Mutations in an antibody Fv directed at a DUF559 domain

The target was a DUF559 domain-containing protein from a Flavobacteriaceae bacterium.

Target sequence (residues unprefixed): MRNRSQLELKFILLWKEVEGQPLCEEHRFHEKRKWRFDFAHIEAKVAIEIEGGIWNQSRHTKAVGYIKDCEKYNTALFNGWAVIRLPSHWITEEVLLSVKKLIEERCQTSTQNTGQAP

Starting Fv (heavy chain H:, light chain L:, each numbered sequentially): VH: EVQLVESGGGLVQPGGSLRLSCSASGFLFSLYKMHWVRQVPGKGLVWISFTNDNDSSTAYADSVRGRFIISRDNAKNTLYLEMNNLRGEDTAVYYCARLFSRNNDWGQGTLVTVSS VL: DIQLTQSPDSLAVSLGERATINCKSSQSLLSDLERYSYLNWYQQRPGQPPRLLIHWGSDRASGVPDRFSGSGFGTDFTLTITSLQAEDVAIYYCQQTESRPYTFGQGTKLEIK

A model of the two together, with the target as the first chain:
């Protein structure tokens, strides 16, 4: 089991407080690329990315990382994922409760569709 | 600014009933589970009950289970506690509260006195 | 139900000195994350509702001065108040959030000597 960052630990604790749905950690969403989401609800296709350390990066490193992030997250979107990116000050009950409701809504829509077989 | 304002306390006889209200403002009330906590004057805090964001999941302390009913009306941003078959030991200040680590808010409380 | 026992029941400490309040749980409050415990500390000043000071055993709530700190793991917890100020006269409660009912300790009254 890998070491979690302090921000990831705080997210997990707060996710329990809001009674969030079970999440998979380090979820691979692409068949060929080694991209992973920090946390994912697979059925709802909702992912959560904890954004640490962005303030300490050099300008050059930021540009390369930004381009790689664009590719990853645009690809996730094309595969039906909603990706929520959380810097430290957005790891709050209000934001997490909103993510929880998004998961609920996506699961409700999926259930309705599966009940409509011809 | 977050505000929680309890009302509906008062003097009631043993075996009587009372309904407390808690008016909430300054946050998206309908997103949050809410709690009641009571405090006998001069004594410590005792957790009483919680309800989730839509009343589909509730829990009660053993001392009040079967007598108290927590509920909410999200359209009115109001939390309720219906108290039935009241006993002398129910005399306390009752607080409504939002008990999250980053959002921890309490009302000023409303006094319920159960006495002949 | 998880029982929390605080000690002492009351104490008097001189301004600027250190106060130490202990809380003992009948069951472990250690989270699955090993670093944090499901234990909070509250301050209740006379005539006021409770105010959260510490959550997860050791993390200060927003706006709480650095002189308040929480420590301990599992079953034994400590609230430490350094550089005691006059406004710190209050009753202090621990609370567990491991399981419902979310029980509180009996409280510790802090006074200025």

Nothing was measured; all structures and effects on binding were model predictions.

Mutant 1 combined H:L31P, H:Y32F and L:E34T. H:L31 had rested against L97, H:Y32 had touched E94 and L97 and hydrogen-bonded to the E94 backbone, and L:E34 had made no lasting contact. The combination was computed to be favorable and became the running best. Both heavy-chain replacements kept their packing, although the tyrosine's hydrogen bond was gone. L:T34 settled against L9, I12 and L13, partly taking over from L:L33. Threonine probably suited this hydrophobic helix face better than glutamate, but its contribution was not isolated.

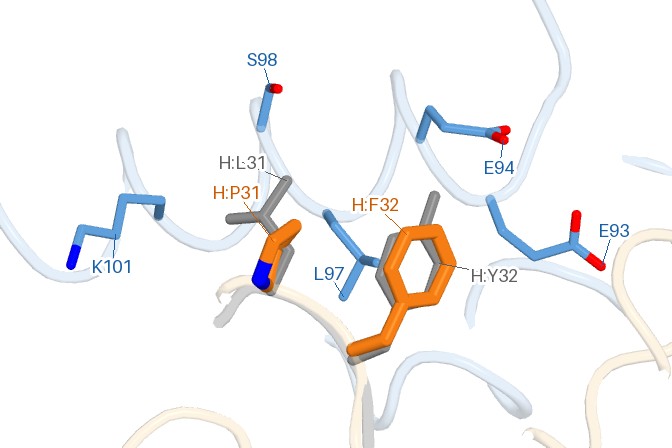
H:Y32F and H:L31P near E94 and L97, with old side chains gray, new ones orange and target residues blue. Here and below, any dashes link polar atoms that lie close in one sampled model; the text goes by what most predictions agree on, which may be fewer bonds.

Mutant 2 introduced L:Y36F, L:E98P and L:R100S. L:Y36 had hydrogen-bonded to Q6 and lain against L9 and L13, the L:E98 backbone had bonded to K16, and L:R100 had formed a salt bridge with E19. This set was computed to be strongly unfavorable and was dropped. No reliable binding arrangement emerged. Each replacement removed a polar group, and proline may also have distorted CDR-L3.

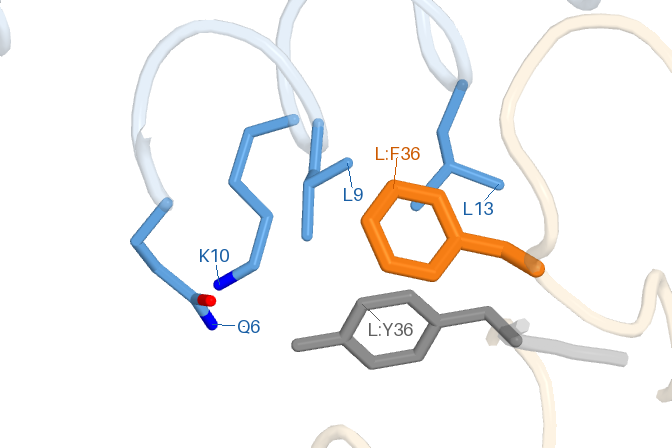
L:Y36F, overlaid on the earlier pose, with Q6, L9 and L13.

Mutant 3 carried H:P31W, H:F32M and L:Y36E. The heavy-chain pair had covered L97 and E94, while L:Y36 had spanned Q6, L9 and L13. The computed effect was strongly unfavorable, and the model could not place the antibody with confidence. A charge against leucines and a bulky tryptophan in place of proline were both plausible causes.

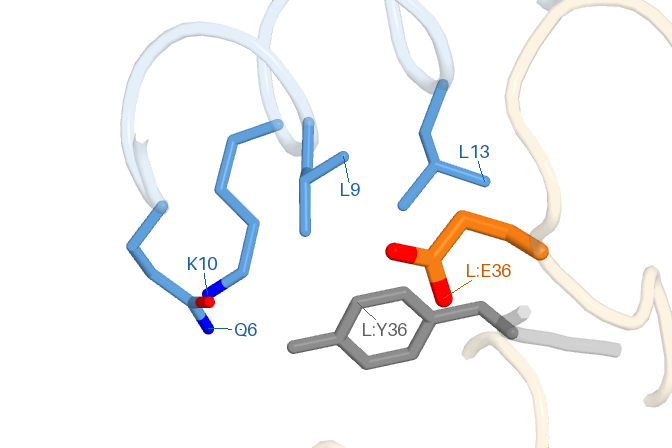
L:Y36E, overlaid on the earlier pose, with Q6, L9 and L13.

Mutant 4 had the single mutation H:R102L, at a CDR-H3 residue that had touched L14 and E93 and bonded to E93 through its backbone. Computed to be favorable, it became the running best. Leucine preserved the same contacts. It probably matched L14 better and avoided repulsion from K10, which had been close to the arginine in the starting design.

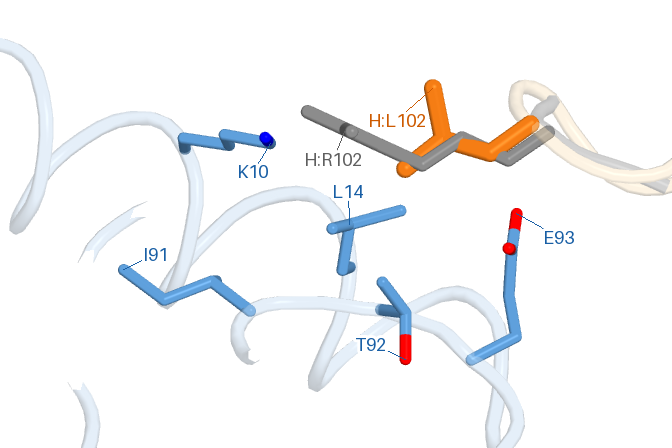
H:R102L among K10, L14 and E93.

Mutant 5 brought together H:F32L, H:F100M and H:N103G. H:F32 had contacted E94 and L97, H:F100 had contacted E17, V18 and E93, and H:N103 had hydrogen-bonded to E93 and E94. These mutations were computed to be highly unfavorable. H:L32 lost L97, H:M100 lost V18, and glycine only grazed E93. The backbone bonds from H:S101 and H:L102 to E93 also disappeared, suggesting a loosened CDR-H3 for which new salt bridges elsewhere did not compensate.

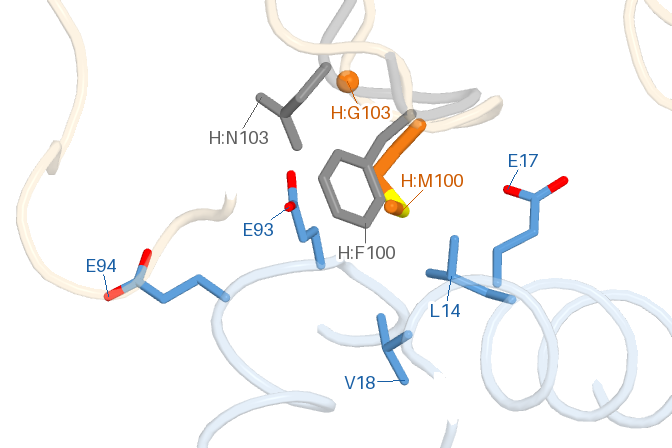
H:F100M and H:N103G with E17, V18, E93 and E94.

Mutant 6 altered CDR-L1 with L:S31V, L:L33D and L:R35G. L:S31 had only brushed L13, L:L33 had touched I12 and bonded to R4 through its backbone, and L:R35 had no stable partner. The result was computed to be favorable, and all three mutations entered the running best. L:V31 packed against L13 and K16, L:D33 paired with R4, and L:G35 stayed out of contact. L:D32 gained a salt bridge to K16, while L:T34 left I12 and L13. The more acidic loop plausibly complemented these basic target residues.

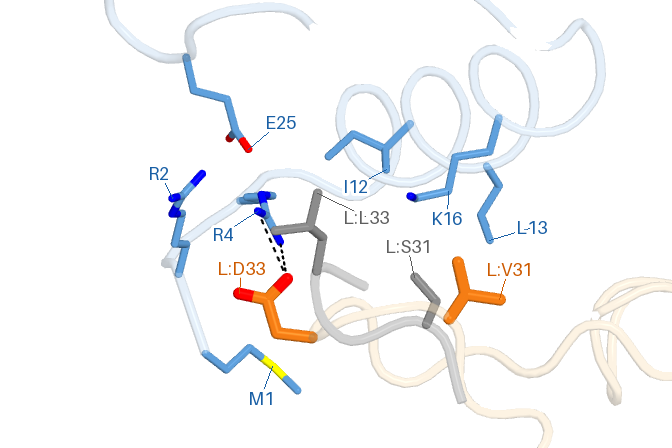
L:L33D and L:S31V near R4, I12, L13 and K16.

Mutant 7 contained L:V31S, L:D33E and L:R100Y, replacing the valine against L13 and K16 and the salt-bridge partners of R4 and E19. The computed effect was neutral, so the running best was retained. Serine scarcely reached L13, tyrosine found no stable contact, and L:E33 touched I12 and made a backbone bond to R4 but approached the like-charged E25. Renewed packing of L:T34 against I12 and L13 may have offset the losses.

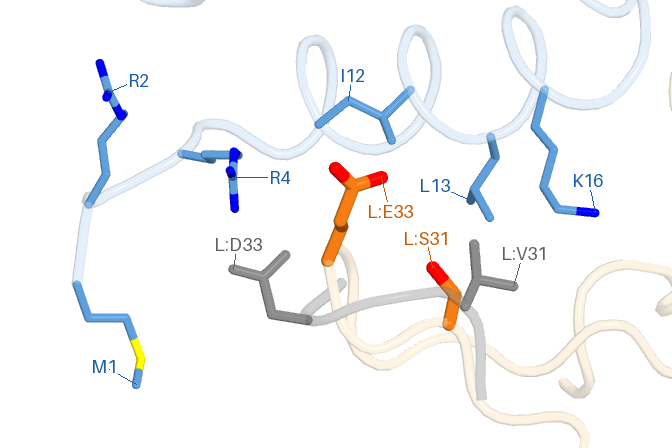
L:D33E and L:V31S near R4, I12, L13 and K16.

Mutant 8 combined H:L102F, L:G35P and L:W56T. H:L102 had sat against L14 and E93, L:G35 had been out of contact, and L:W56 had covered K10, L13 and L14 while hydrogen-bonding to E17. A strongly unfavorable effect was computed, with no dependable model of the complex. Threonine could hardly have replaced the broad tryptophan ring, although crowding by phenylalanine or strain from proline may have contributed.

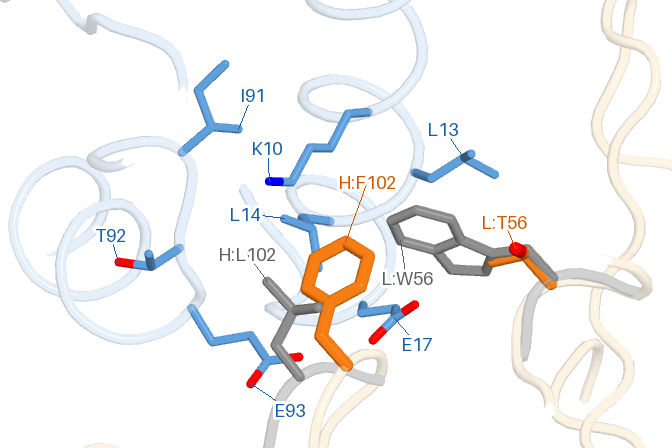
H:L102F and L:W56T, overlaid on the earlier pose, with K10, L13, L14 and E17.

Mutant 9 introduced H:F32Y, H:F100P and H:S101P. The phenylalanines had packed on E94 and L97 and on E17, V18 and E93, respectively. H:S101 had bonded to E17 through its side chain and to E17 and E93 through its backbone. This mutant was computed to be very unfavorable, and its placement was uncertain. Tyrosine had been accommodated in the starting design, so the prolines, which lack a backbone NH, were the likelier cause.

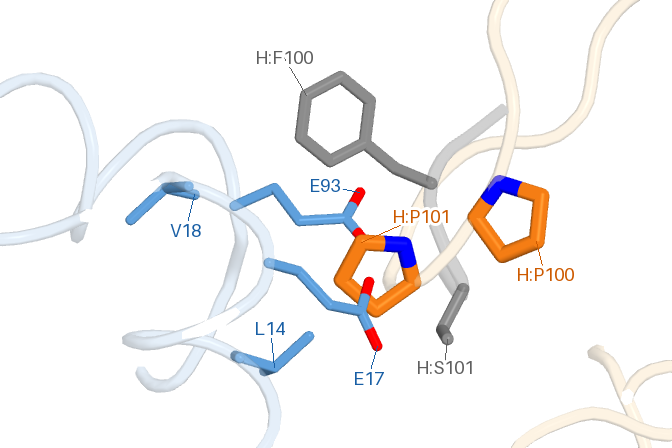
H:S101P and H:F100P, overlaid on the earlier pose, with E17, V18 and E93.

Mutant 10 carried H:F32L, H:L102I and L:R100L, at positions that had contacted E94 and L97, L14 and E93, and E19, respectively. Together they were computed to be strongly unfavorable. H:L32 touched only E93, H:I102 kept only L14, and L:L100 had no lasting partner. Backbone bonds to E93 were lost from H:101 through H:103, perhaps because isoleucine's branching near the backbone shifted the loop.

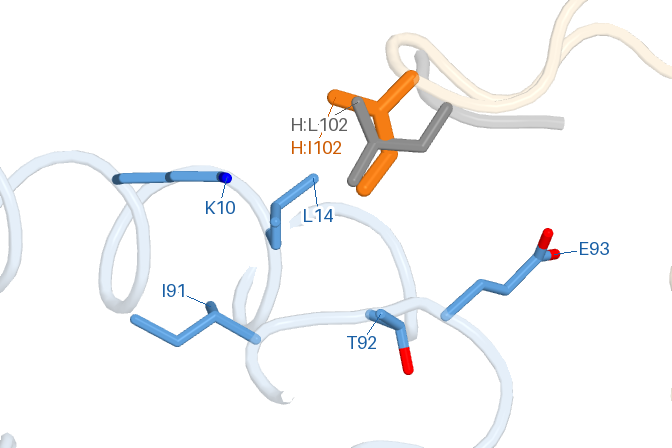
H:L102I among K10, L14 and E93.

Mutant 11 made one mutation, H:S57K, at a CDR-H2 serine without steady target contact. It was computed to be neutral and was not kept. The lysine formed a salt bridge with E19, which may have added little because H:K33 and L:R100 already paired with that glutamate.

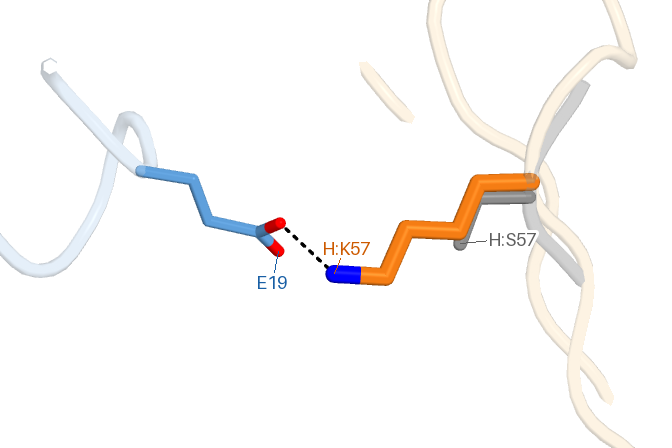
H:S57K beside E19.

Mutant 12 comprised H:F32R, H:F100R and H:L102P, replacing the hydrophobic residues that had met L97, V18 and L14, along with neighboring glutamates. The computed outcome was highly unfavorable. H:R32 paired with E93 and H:R100 with E17, but the L97 and V18 contacts at these positions vanished. H:P102 lost the backbone bond to E93, as did H:S101. Charge pairing apparently could not replace the packing and backbone bonds.

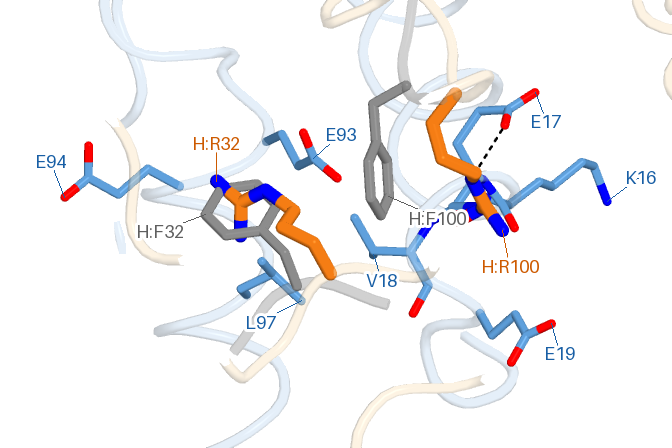
H:F100R and H:F32R with E17, V18, E93 and L97.

Mutant 13 combined L:D33E, L:Y38A and L:R100H. L:D33 and L:R100 had paired with R4 and E19, and L:Y38 had lain against L13, K16 and E17 and bonded to the L13 backbone. Little net change was computed, and the running best stood. Glutamate kept the R4 salt bridge, alanine lost contact, and histidine only skimmed E19. L:E98 replaced L:D32 as the partner of K16. The contacts did not clearly explain why losing the tyrosine was tolerated.

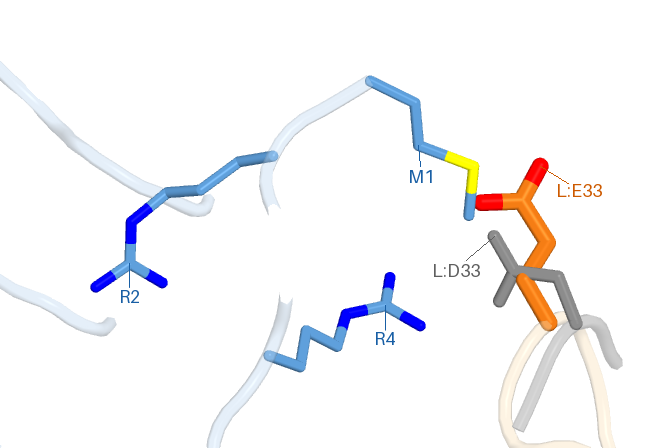
L:D33E near M1, R2 and R4.

Mutant 14 introduced H:P31V, L:V31M and L:G35P. H:P31 had touched L97, L:V31 had touched L13 and K16, and L:G35 had no stable contact. The set was computed to be unfavorable. The replacements kept the same partners, but bonds from H:K33 to E17, H:N103 to E94 and L:D32 to K16 were lost as other contacts formed. Altered loop shapes may have been responsible.

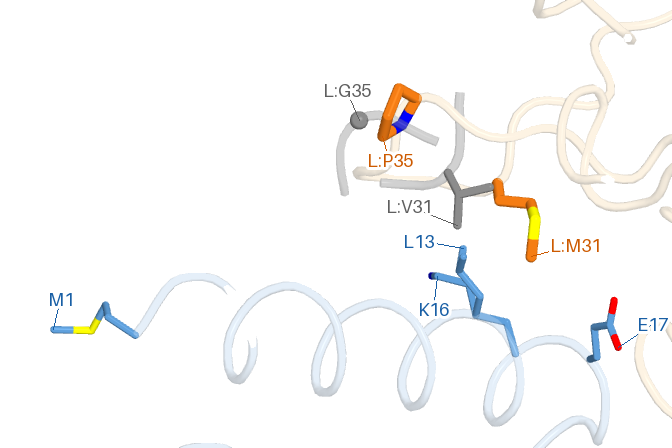
L:V31M and L:G35P near L13, K16 and E17.

Mutant 15 changed only H:N103T, where asparagine had bonded to E93 through its backbone and to E93 and E94 through its side chain. The mutation was computed to be neutral and was not adopted. Threonine kept just the backbone bond, suggesting that the side-chain bonds were dispensable.

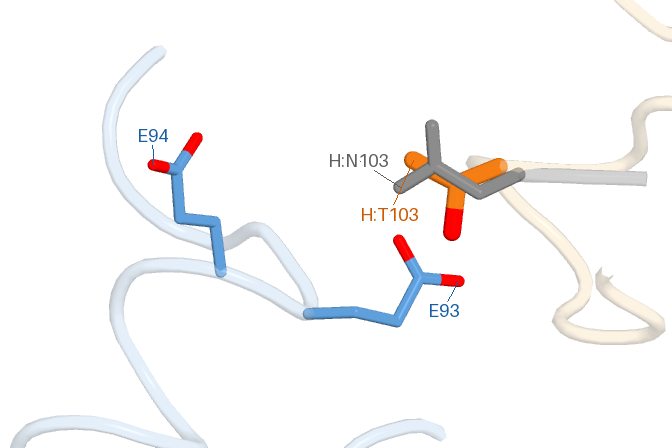
H:N103T beside E93 and E94.

The best design overall was mutant 6, computed to be far more favorable than the start, with a confidently modelled interface. It carried H:L31P, H:Y32F, H:R102L, L:S31V, L:L33D, L:E34T and L:R35G.

Final Fv: VH: EVQLVESGGGLVQPGGSLRLSCSASGFLFSPFKMHWVRQVPGKGLVWISFTNDNDSSTAYADSVRGRFIISRDNAKNTLYLEMNNLRGEDTAVYYCARLFSLNNDWGQGTLVTVSS VL: DIQLTQSPDSLAVSLGERATINCKSSQSLLVDDTGYSYLNWYQQRPGQPPRLLIHWGSDRASGVPDRFSGSGFGTDFTLTITSLQAEDVAIYYCQQTESRPYTFGQGTKLEIK

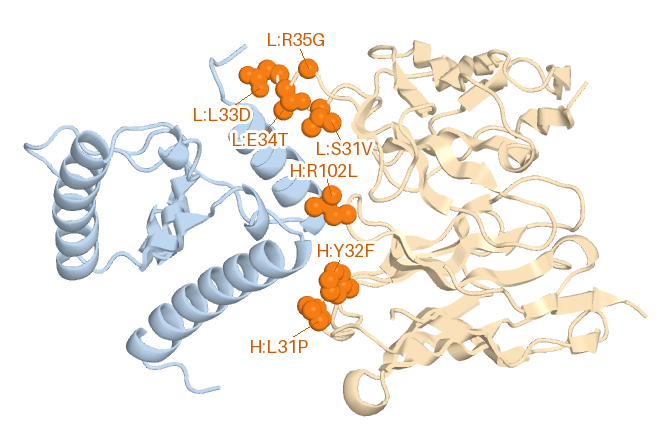
The final complex, with the target pale blue, the binder pale orange and the mutated side chains as orange spheres.

For this target, the predictions favored hydrophobic cover of the helices: leucine at H:102 against L14, phenylalanine at H:32 and H:100 against L97 and V18, and L:Y36 and L:W56 along L9, L13 and L14. They also favored a CDR-H3 backbone able to hydrogen-bond to E17 and E93, and a CDR-L1 with acidic residues facing R4 and K16. Apart from H:102, these preferences were inferred from combined mutations. Replacements at L:38, L:100 and H:103 could be tolerated, and an extra lysine at E19 brought no predicted gain. The predictions argued against combinations that put proline at H:100 through H:102 or traded the aromatic residues at H:32, H:100, L:36 and L:56 for smaller or charged ones, even when new salt bridges formed.